# Reshaping a nanobody against a DUF4019 protein

The target was a DUF4019 domain-containing protein from Gammaproteobacteria: MKKLILILSLCISSVAWANPMSGSSAAQEWLNIIDAGQYGESWQKAGSFFKSQLSQNKWESILKGIRIPLGKVTSRAELSAKKYSTLPGVPDGKYLVIQFKTEFQNKKSSTETLTLSKNSGQWLPVGYFIN

The starting binder was a 123-residue nanobody: QVQLVESGGGLAKPGGSLRLSCVATGTGGSTVVMGWYRQAPGKDRELVAEITSTGLTNYADSVKGRFTISRDDAKNAVYLQMSDLKSEDTAVYYCNIISRRPDEDIPMFFAYWGQGTRVTVSS

The two are predicted to dock like this:
């Protein structure tokens, strides 16, 4: 079972290597999954650190509590993107912290902050917060 | 440093009650999930109950209607009121929290675990 999963991942890695996605594009794609209410899928597509810290069920409960009351996204614009090689409490590597100015049906002024890691070879989410 | 201090375990008879408490320090006030897990001898650790910062709860089927989870954000504490205790509730109970880093406003979640408190239910 574990060996079959590794073989499948190797094939996917070859394709990803040919056309790597930017951190901002990876962030937008992941947020689109959340916007569609696909909270379980957003966990499935997150980075290994994220998954090591919380279960899919916990993540779905967090997002249900936060996103449902806000309603649908009505606008989202990137405010900043900052690269880091070190972050306290995690292995050194390549990290990107992106902030968005986001409006929801029920909250006109919010900031979404997303942390991505490229330690796996592609930008994958490892943290998300809404003000 | 984040520290979790559990209390309230002990010996109970079937049908009895216990109240578990867990106080977290060093979190910086950004705890998004608090909960309880348990591990009986020879079994995997399992979720008992959890509560999010927005008040959503999740209970294991085996404890629904008998256990109640609550949190007090002013004290950064989570509680498990256990009623109608059964022998199958015998386990070590672990406090678990999911929090952001106490020193940084970087949105990464970290899981923290208590050392566990033993609950024994026997006739």
């Amino acid at each position: 079972m574990k060996k079959l999963i590794l073989i499948l991942s190797l094939c996917i890695s070859s394709v990803a290597w040919a056309n790597p996605m930017s951190g901002s594009s990876a962030a937008q794609e992941w947020l689109n999954i959340i916007d569609a209410g696909q909270y379980g899928e957003s966990w499935q597509k997150a980075g290994s650190f994220f998954k090591s810290q919380l279960s899919q069920n916990k993540w779905e409960s967090i997002l249900k509590g936060i996103r449902i009351p806000l309603g649908k996204v009505t606008s989202r614009a990137e405010l900043s993107a900052k690269k880091y090689s070190t972050l306290p409490g995690v292995p050194d590597g390549k990290y990107l912290v992106i902030q968005f100015k986001t409006e929801f049906q029920n909250k006109k002024s919010s900031t979404e902050t997303l942390t991505l890691s490229k330690n796996s070879g592609q930008w994958l989410p490892v943290g998300y917060f809404i003000n | 440093q984040v520290q979790l201090v559990e209390s309230g375990g002990g010996l109970a008879k079937p049908g009895g009650s216990l109240r578990l408490s867990c106080v977290a320090t060093g979190t910086g006030g950004s705890t998004v999930v608090m909960g309880w897990y348990r591990q009986a001898p020879g079994k995997d650790r399992e979720l008992v109950a959890e509560i999010t910062s927005t008040g959503l709860t999740n209970y294991a089927d085996s404890v629904k209607g008998r256990f109640t989870i609550s949190r007090d954000d002013a004290k950064n504490a989570v509680y498990l009121q256990m009623s109608d205790l059964k022998s199958e509730d015998t386990a070590v109970y672990y406090c678990n929290i999911i929090s952001r880093r106490p020193d940084e406003d970087i949105p990464m979640f970290f899981a923290y675990w208590g050392q566990g408190t033993r609950v024994t239910v026997s006739s």

The site combined a helical face, including target Phe49, Lys58 and Ile62, with strands bearing Thr113, Thr115 and Phe129 and a loop from Leu87 to Val90. The binder's CDR1, CDR2 and framework met the helices, while CDR3 reached all three regions. Numbering is sequential along each chain rather than following an antibody scheme.

All structures and outcomes were computed, not measured. Each design made replacements in the incumbent, the best binder up to that point.

## 1. Pro102Arg/Asp103Leu/Ala111Asp

In CDR3, Pro102 and Asp103 had no steady target contact, while Ala111 lay against target Gln53 and hydrogen-bonded to it through the backbone. What these three replacements produced was far weaker predicted binding. No reliable pose emerged, leaving the cause unclear.

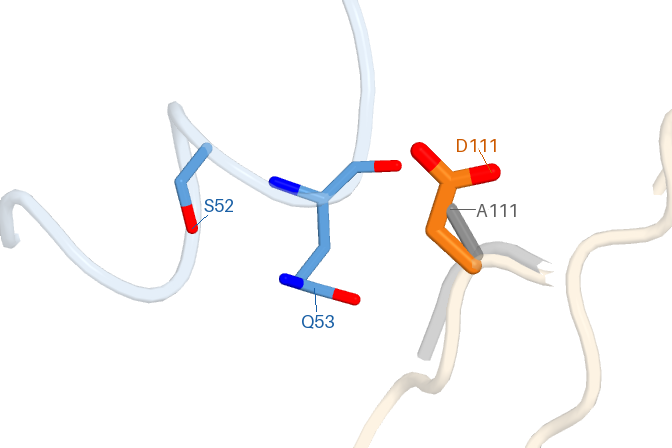
Ala111Asp overlaid on the starting pose near target Ser52 and Gln53, with the old side chain gray, the new one orange and target residues blue. The close-ups each come from a single predicted structure, whose polar contacts are dashed; the description keeps to bonds found in a majority of the models.

## 2. Arg100Met

CDR3's Arg100 rested against target Phe129. With methionine there, the binder's predicted affinity rose sharply, and this design became the incumbent. Met100 kept the contact, binder Glu104 also reached Phe129, and binder Phe109 met target Gly127. A flexible, uncharged side chain probably suited the ring better, avoiding the cost of partly burying a charge.

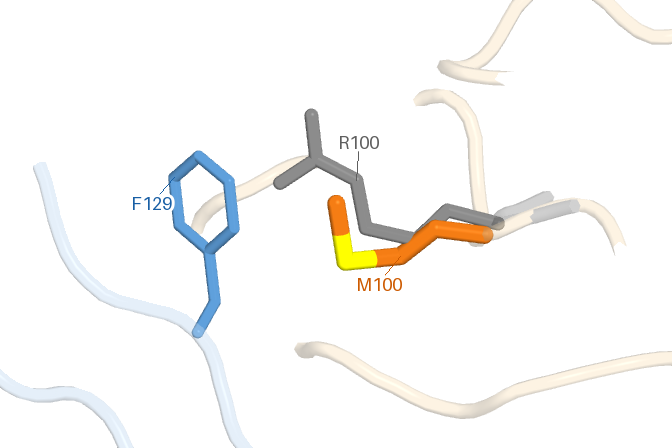
Arg100Met beside target Phe129.

## 3. Asp105Ser/Ile106Phe/Pro107Thr

Asp105 only grazed the strands, and Ile106 touched target Tyr84, Leu87 and Val97. Pro107 lay on target Thr113 and Gly127 through Phe129, with a backbone hydrogen bond to Thr115. Against the incumbent, this variant lost on predicted affinity. Phe106 exchanged target Tyr84 for Pro88, and Thr107 kept the hydrogen bond but left Gly127. The loop may have fitted the strands less closely, though no single replacement could be blamed.

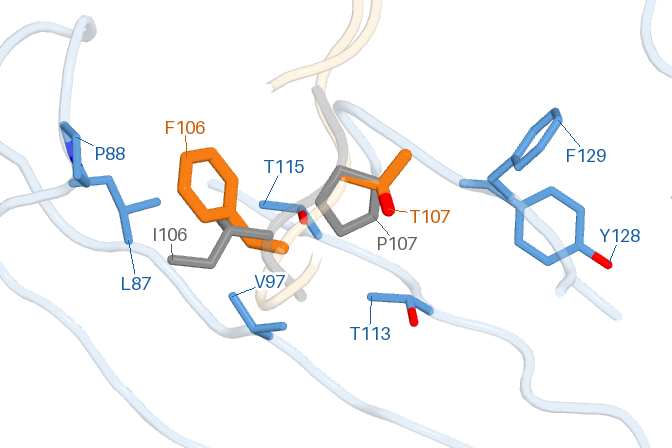
Pro107Thr and Ile106Phe among target Leu87, Pro88, Val97, Thr113 and Phe129.

## 4. Pro107Gln

Here only Pro107, seated on the strands, was replaced. The predicted effect was strongly unfavorable for binding. Gln107 formed a backbone hydrogen bond with target Tyr128 instead of Thr115, and binder residues 101, 104 and 106 each lost a contact. Proline's ring restricts the backbone, so it probably helped hold this stretch in shape.

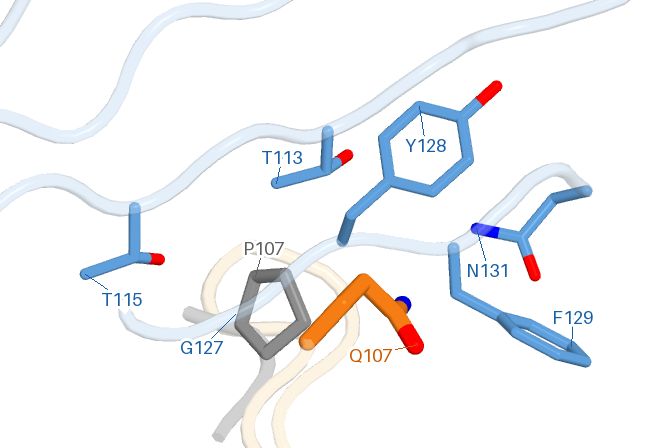
Pro107Gln near target Thr113, Thr115, Tyr128 and Phe129.

## 5. Val32Phe/Asn96Tyr/Phe110Val

CDR1's Val32 touched target Ile62. In CDR3, Asn96 brushed target Lys58, and Phe110 covered Phe49, Gly89 and Val90. When modeled, these replacements appeared to impair binding severely. No dependable pose was found, so crowding by the two new rings and loss of the old one were both possible causes.

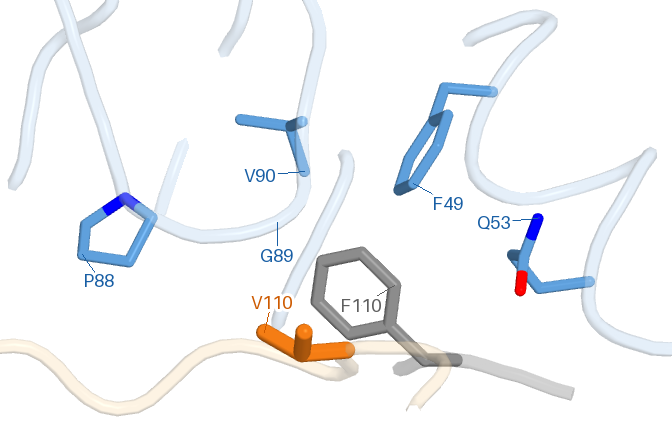
Phe110Val near target Phe49, Gly89 and Val90.

## 6. Val32Tyr/Arg101Val/Phe110Arg

Val32 and Phe110 were replaced again, along with Arg101, which hydrogen-bonded to the backbone of target Pro88. The result was much weaker predicted binding. Tyr32 reached target Tyr128 and Phe129 rather than Ile62, and Val101 merely rested on Pro88. Arg110 hydrogen-bonded to the backbone of target Gly89 but left Val90. The new polar contacts perhaps failed to repay the lost hydrophobic ones.

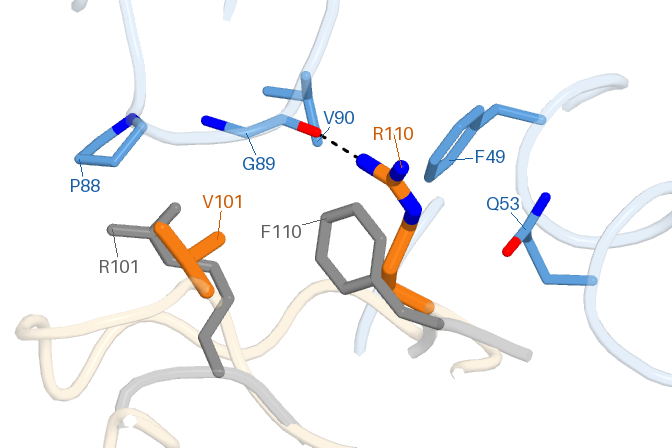
Phe110Arg and Arg101Val near target Phe49, Pro88, Gly89 and Val90.

## 7. Glu104Arg/Ile106Ala/Ala111Asp

Glu104 touched target Phe129, Ile106 lay among Tyr84, Leu87 and Val97, and Ala111 met Gln53. With these replacements, predicted affinity rose, and all three passed into the new incumbent.

The contacts did not explain the gain. Arg104 had no steady partner, Ala106 retained only target Leu87, Asp111 behaved like the alanine, and binder Arg101 lost its hydrogen bond. The result did suggest that Ala111Asp alone had not caused the setback in design 1.

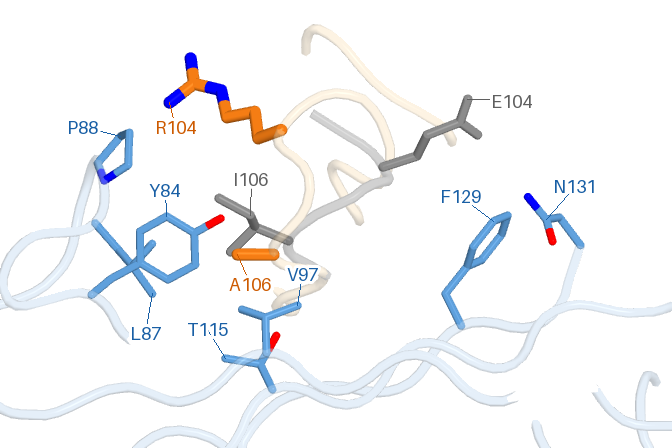
Ile106Ala and Glu104Arg near target Tyr84, Leu87, Val97 and Phe129.

## 8. Ile98Leu/Arg104Thr/Asp111Leu

CDR3's Ile98 sat against target Leu54 and Lys58, Arg104 was free, and Asp111 met target Gln53. This variant fell far behind the incumbent on predicted affinity. Leu98 and Leu111 kept the same partners, and Thr104 skimmed the strands. The hydrogen bond from framework Tyr37 to target Lys58 disappeared, while binder Asn96 gained one. Disturbance around that lysine may have contributed.

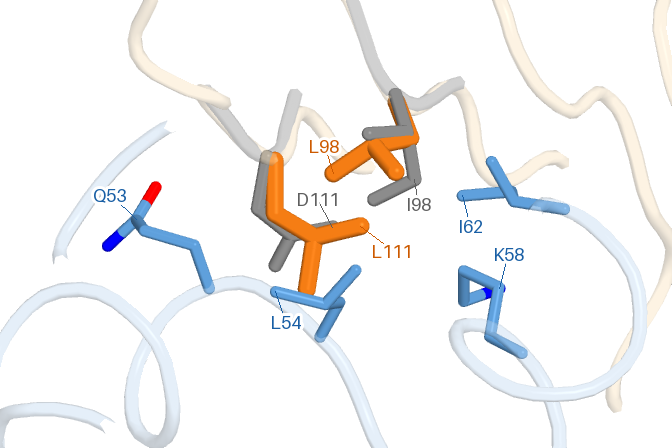
Ile98Leu and Asp111Leu near target Gln53, Leu54 and Lys58.

## 9. Pro107Leu

Pro107 still touched target Thr113, Tyr128 and Phe129 and hydrogen-bonded to Thr115. Leucine there was strongly unfavorable for predicted binding, and no trustworthy pose emerged. Since both polar glutamine and nonpolar leucine fared poorly, proline's compact, rigid shape probably mattered more than hydrophobicity alone.

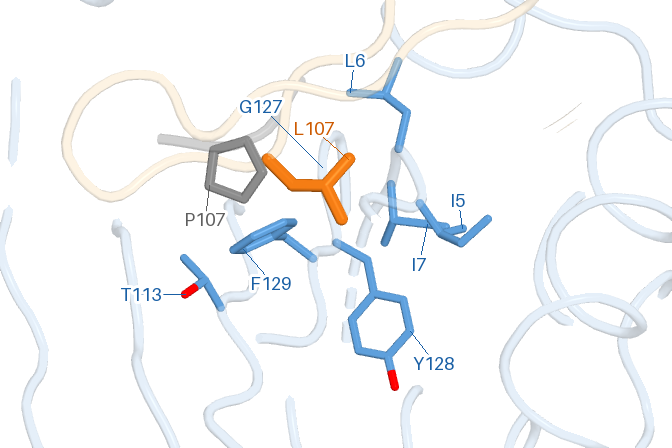
Pro107Leu near target Thr113, Tyr128 and Phe129.

## 10. Leu56Tyr/Pro107Asn/Asp111Ser

CDR2's Leu56 lay on target Ser61 and Lys64, Pro107 on the strands, and Asp111 against Gln53. In the model, replacing them appeared to impair binding. Tyr56 exchanged target Ser61 for Gly65, and Ser111 kept the existing contacts. Asn107 touched only target Phe129, while the Thr115 hydrogen bond passed to binder Ala106. This suggested a shifted loop, although the other replacements may also have mattered.

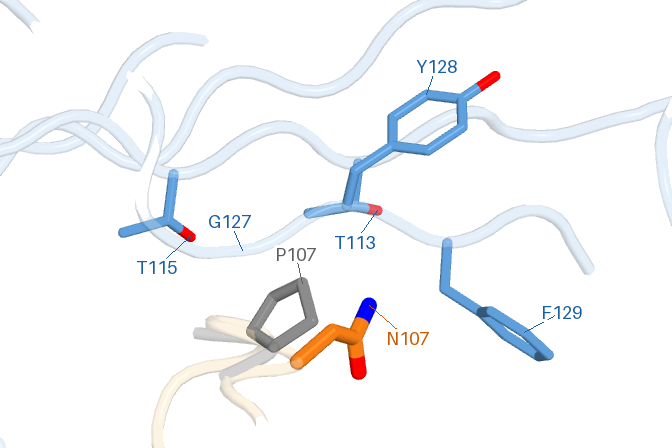
Pro107Asn near target Thr113, Thr115 and Phe129.

## 11. Phe110Asp

Phe110 covered target Phe49 and Val90. Aspartate in its place produced far weaker predicted binding, with no credible pose. A short, charged side chain probably could not cover this hydrophobic patch and would be costly to strip of water.

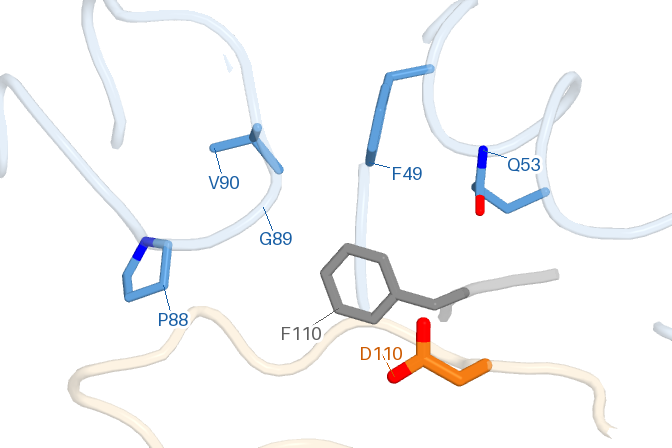
Phe110Asp near target Phe49 and Val90.

## 12. Thr54Asn

CDR2's Thr54 rested on target Gly65. With asparagine there, predicted affinity fell steeply. The Gly65 contact survived and binder Asn96 gained a hydrogen bond to target Lys58, but the salt bridge from binder Glu50 to that lysine was lost. The replacement may have nudged CDR2 enough to separate the charges.

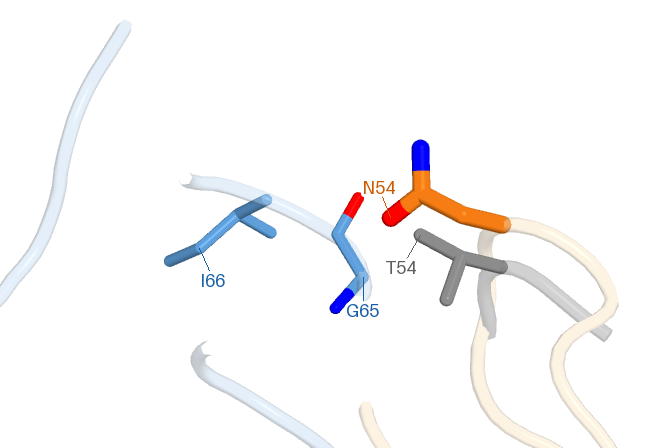
Thr54Asn beside target Gly65 and Ile66.

## 13. Val32Ile/Ile98Leu/Ala106Leu

Val32 touched target Ile62, Ile98 touched Leu54 and Lys58, and Ala106 touched Leu87. Against the incumbent, this variant lost heavily on predicted affinity and yielded no reliable pose. All three positions stayed hydrophobic, so size or branching was a plausible but unconfirmed cause.

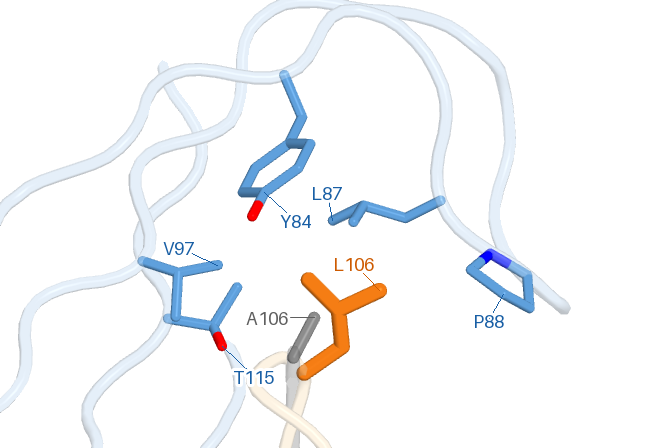
Ala106Leu near target Tyr84, Leu87 and Val97.

## 14. Pro102Lys/Ala106Asn/Phe110Pro

Pro102 had no steady partner, Ala106 met target Leu87, and Phe110 covered Phe49 and Val90. The predicted effect of replacing them was highly unfavorable, and the pose was unresolved. Given design 11, losing the aromatic ring was a likely contributor, and moving a proline could also have reshaped CDR3.

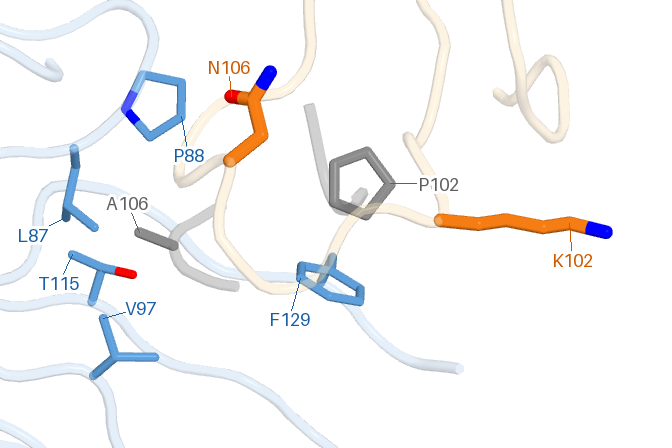
Ala106Asn and Pro102Lys near target Leu87, Pro88 and Phe129.

## 15. Phe109Leu

CDR3's Phe109 nestled among target Phe50, Leu54 and Trp59. Modeled with leucine, the binder appeared to bind far more weakly and had no dependable pose. Leucine is hydrophobic too, but probably lacked the size and flat face to fill this aromatic pocket.

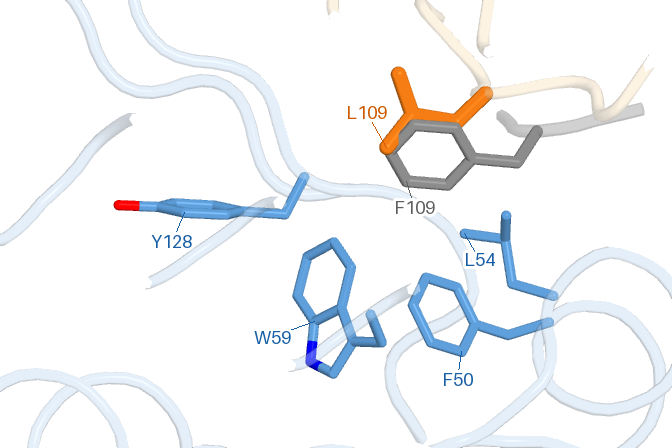
Phe109Leu among target Phe50, Leu54 and Trp59.

## 16. Leu56Phe/Pro107Ser/Asp111Ser

Leu56 touched target Ser61 and Lys64, Pro107 the strands, and Asp111 Gln53. These replacements produced weaker predicted binding. Phe56 lost target Lys64, Ser111 kept its contacts, and Ser107 hydrogen-bonded to Thr113, Thr115 and Tyr128. The extra bonds may not have offset a looser backbone or the other replacements.

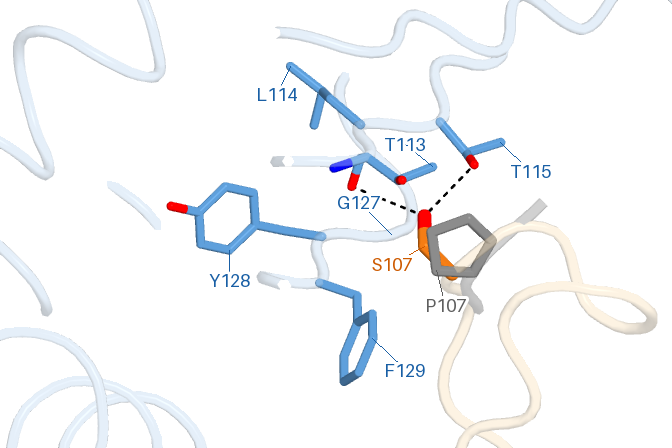
Pro107Ser near target Thr113, Thr115, Tyr128 and Phe129.

## 17. Met108Tyr

CDR3's Met108 reached among target Phe49, Val90, Thr115 and Val126. With tyrosine there, predicted affinity dropped sharply and no credible pose emerged. The pocket probably accommodated a slender, flexible chain better than a rigid ring with a hydroxyl.

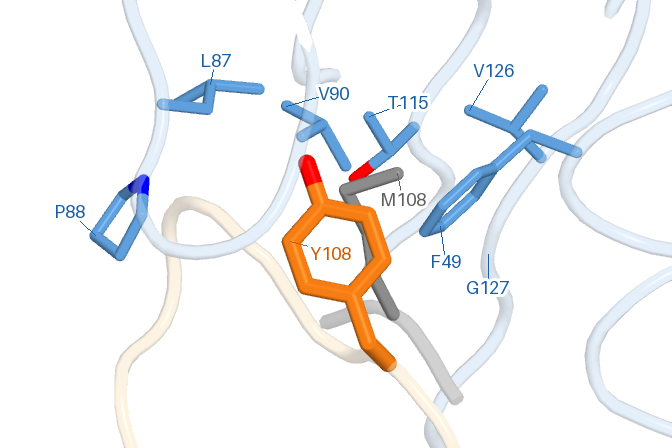
Met108Tyr among target Phe49, Val90, Thr115 and Val126.

## The final binder

Design 7 was the best overall, carrying Arg100Met/Glu104Arg/Ile106Ala/Ala111Asp. Its interface was modeled with confidence, and its predicted binding was far better than that of the starting nanobody.

Its sequence was: QVQLVESGGGLAKPGGSLRLSCVATGTGGSTVVMGWYRQAPGKDRELVAEITSTGLTNYADSVKGRFTISRDDAKNAVYLQMSDLKSEDTAVYYCNIISMRPDRDAPMFFDYWGQGTRVTVSS

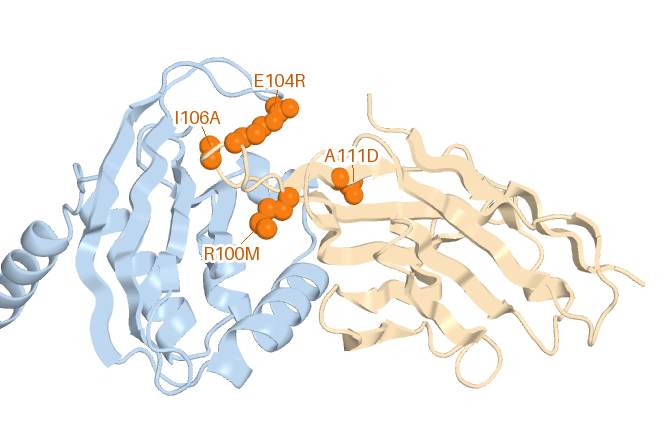
The final complex, with the target pale blue, the binder pale orange and side chains that differ from the start as orange spheres.

## What the predictions favor

The predictions favor a closely fitted, hydrophobic CDR3. It needs proline at 107 on the target's strands, flexible methionine at 108 near target Val126, and phenylalanines at 109 and 110 against target Phe50/Trp59 and Phe49/Val90, respectively. At 100, methionine is preferred to arginine beside target Phe129. Arg104, Ala106 and Asp111 helped as a set, with their individual roles unresolved.

On the helical face, the predictions favor keeping binder Thr54 against target Gly65, with Tyr37 and Glu50 as polar partners for target Lys58. Binder Val32, Leu56 and Ile98 are sensible to retain, although they were only replaced in combinations.

The changes to avoid are removing the proline at 107, putting a bulky ring at 108, shrinking 109 and placing charge at 110. In these models, neither similar chemistry nor extra hydrogen bonds guaranteed a better fit.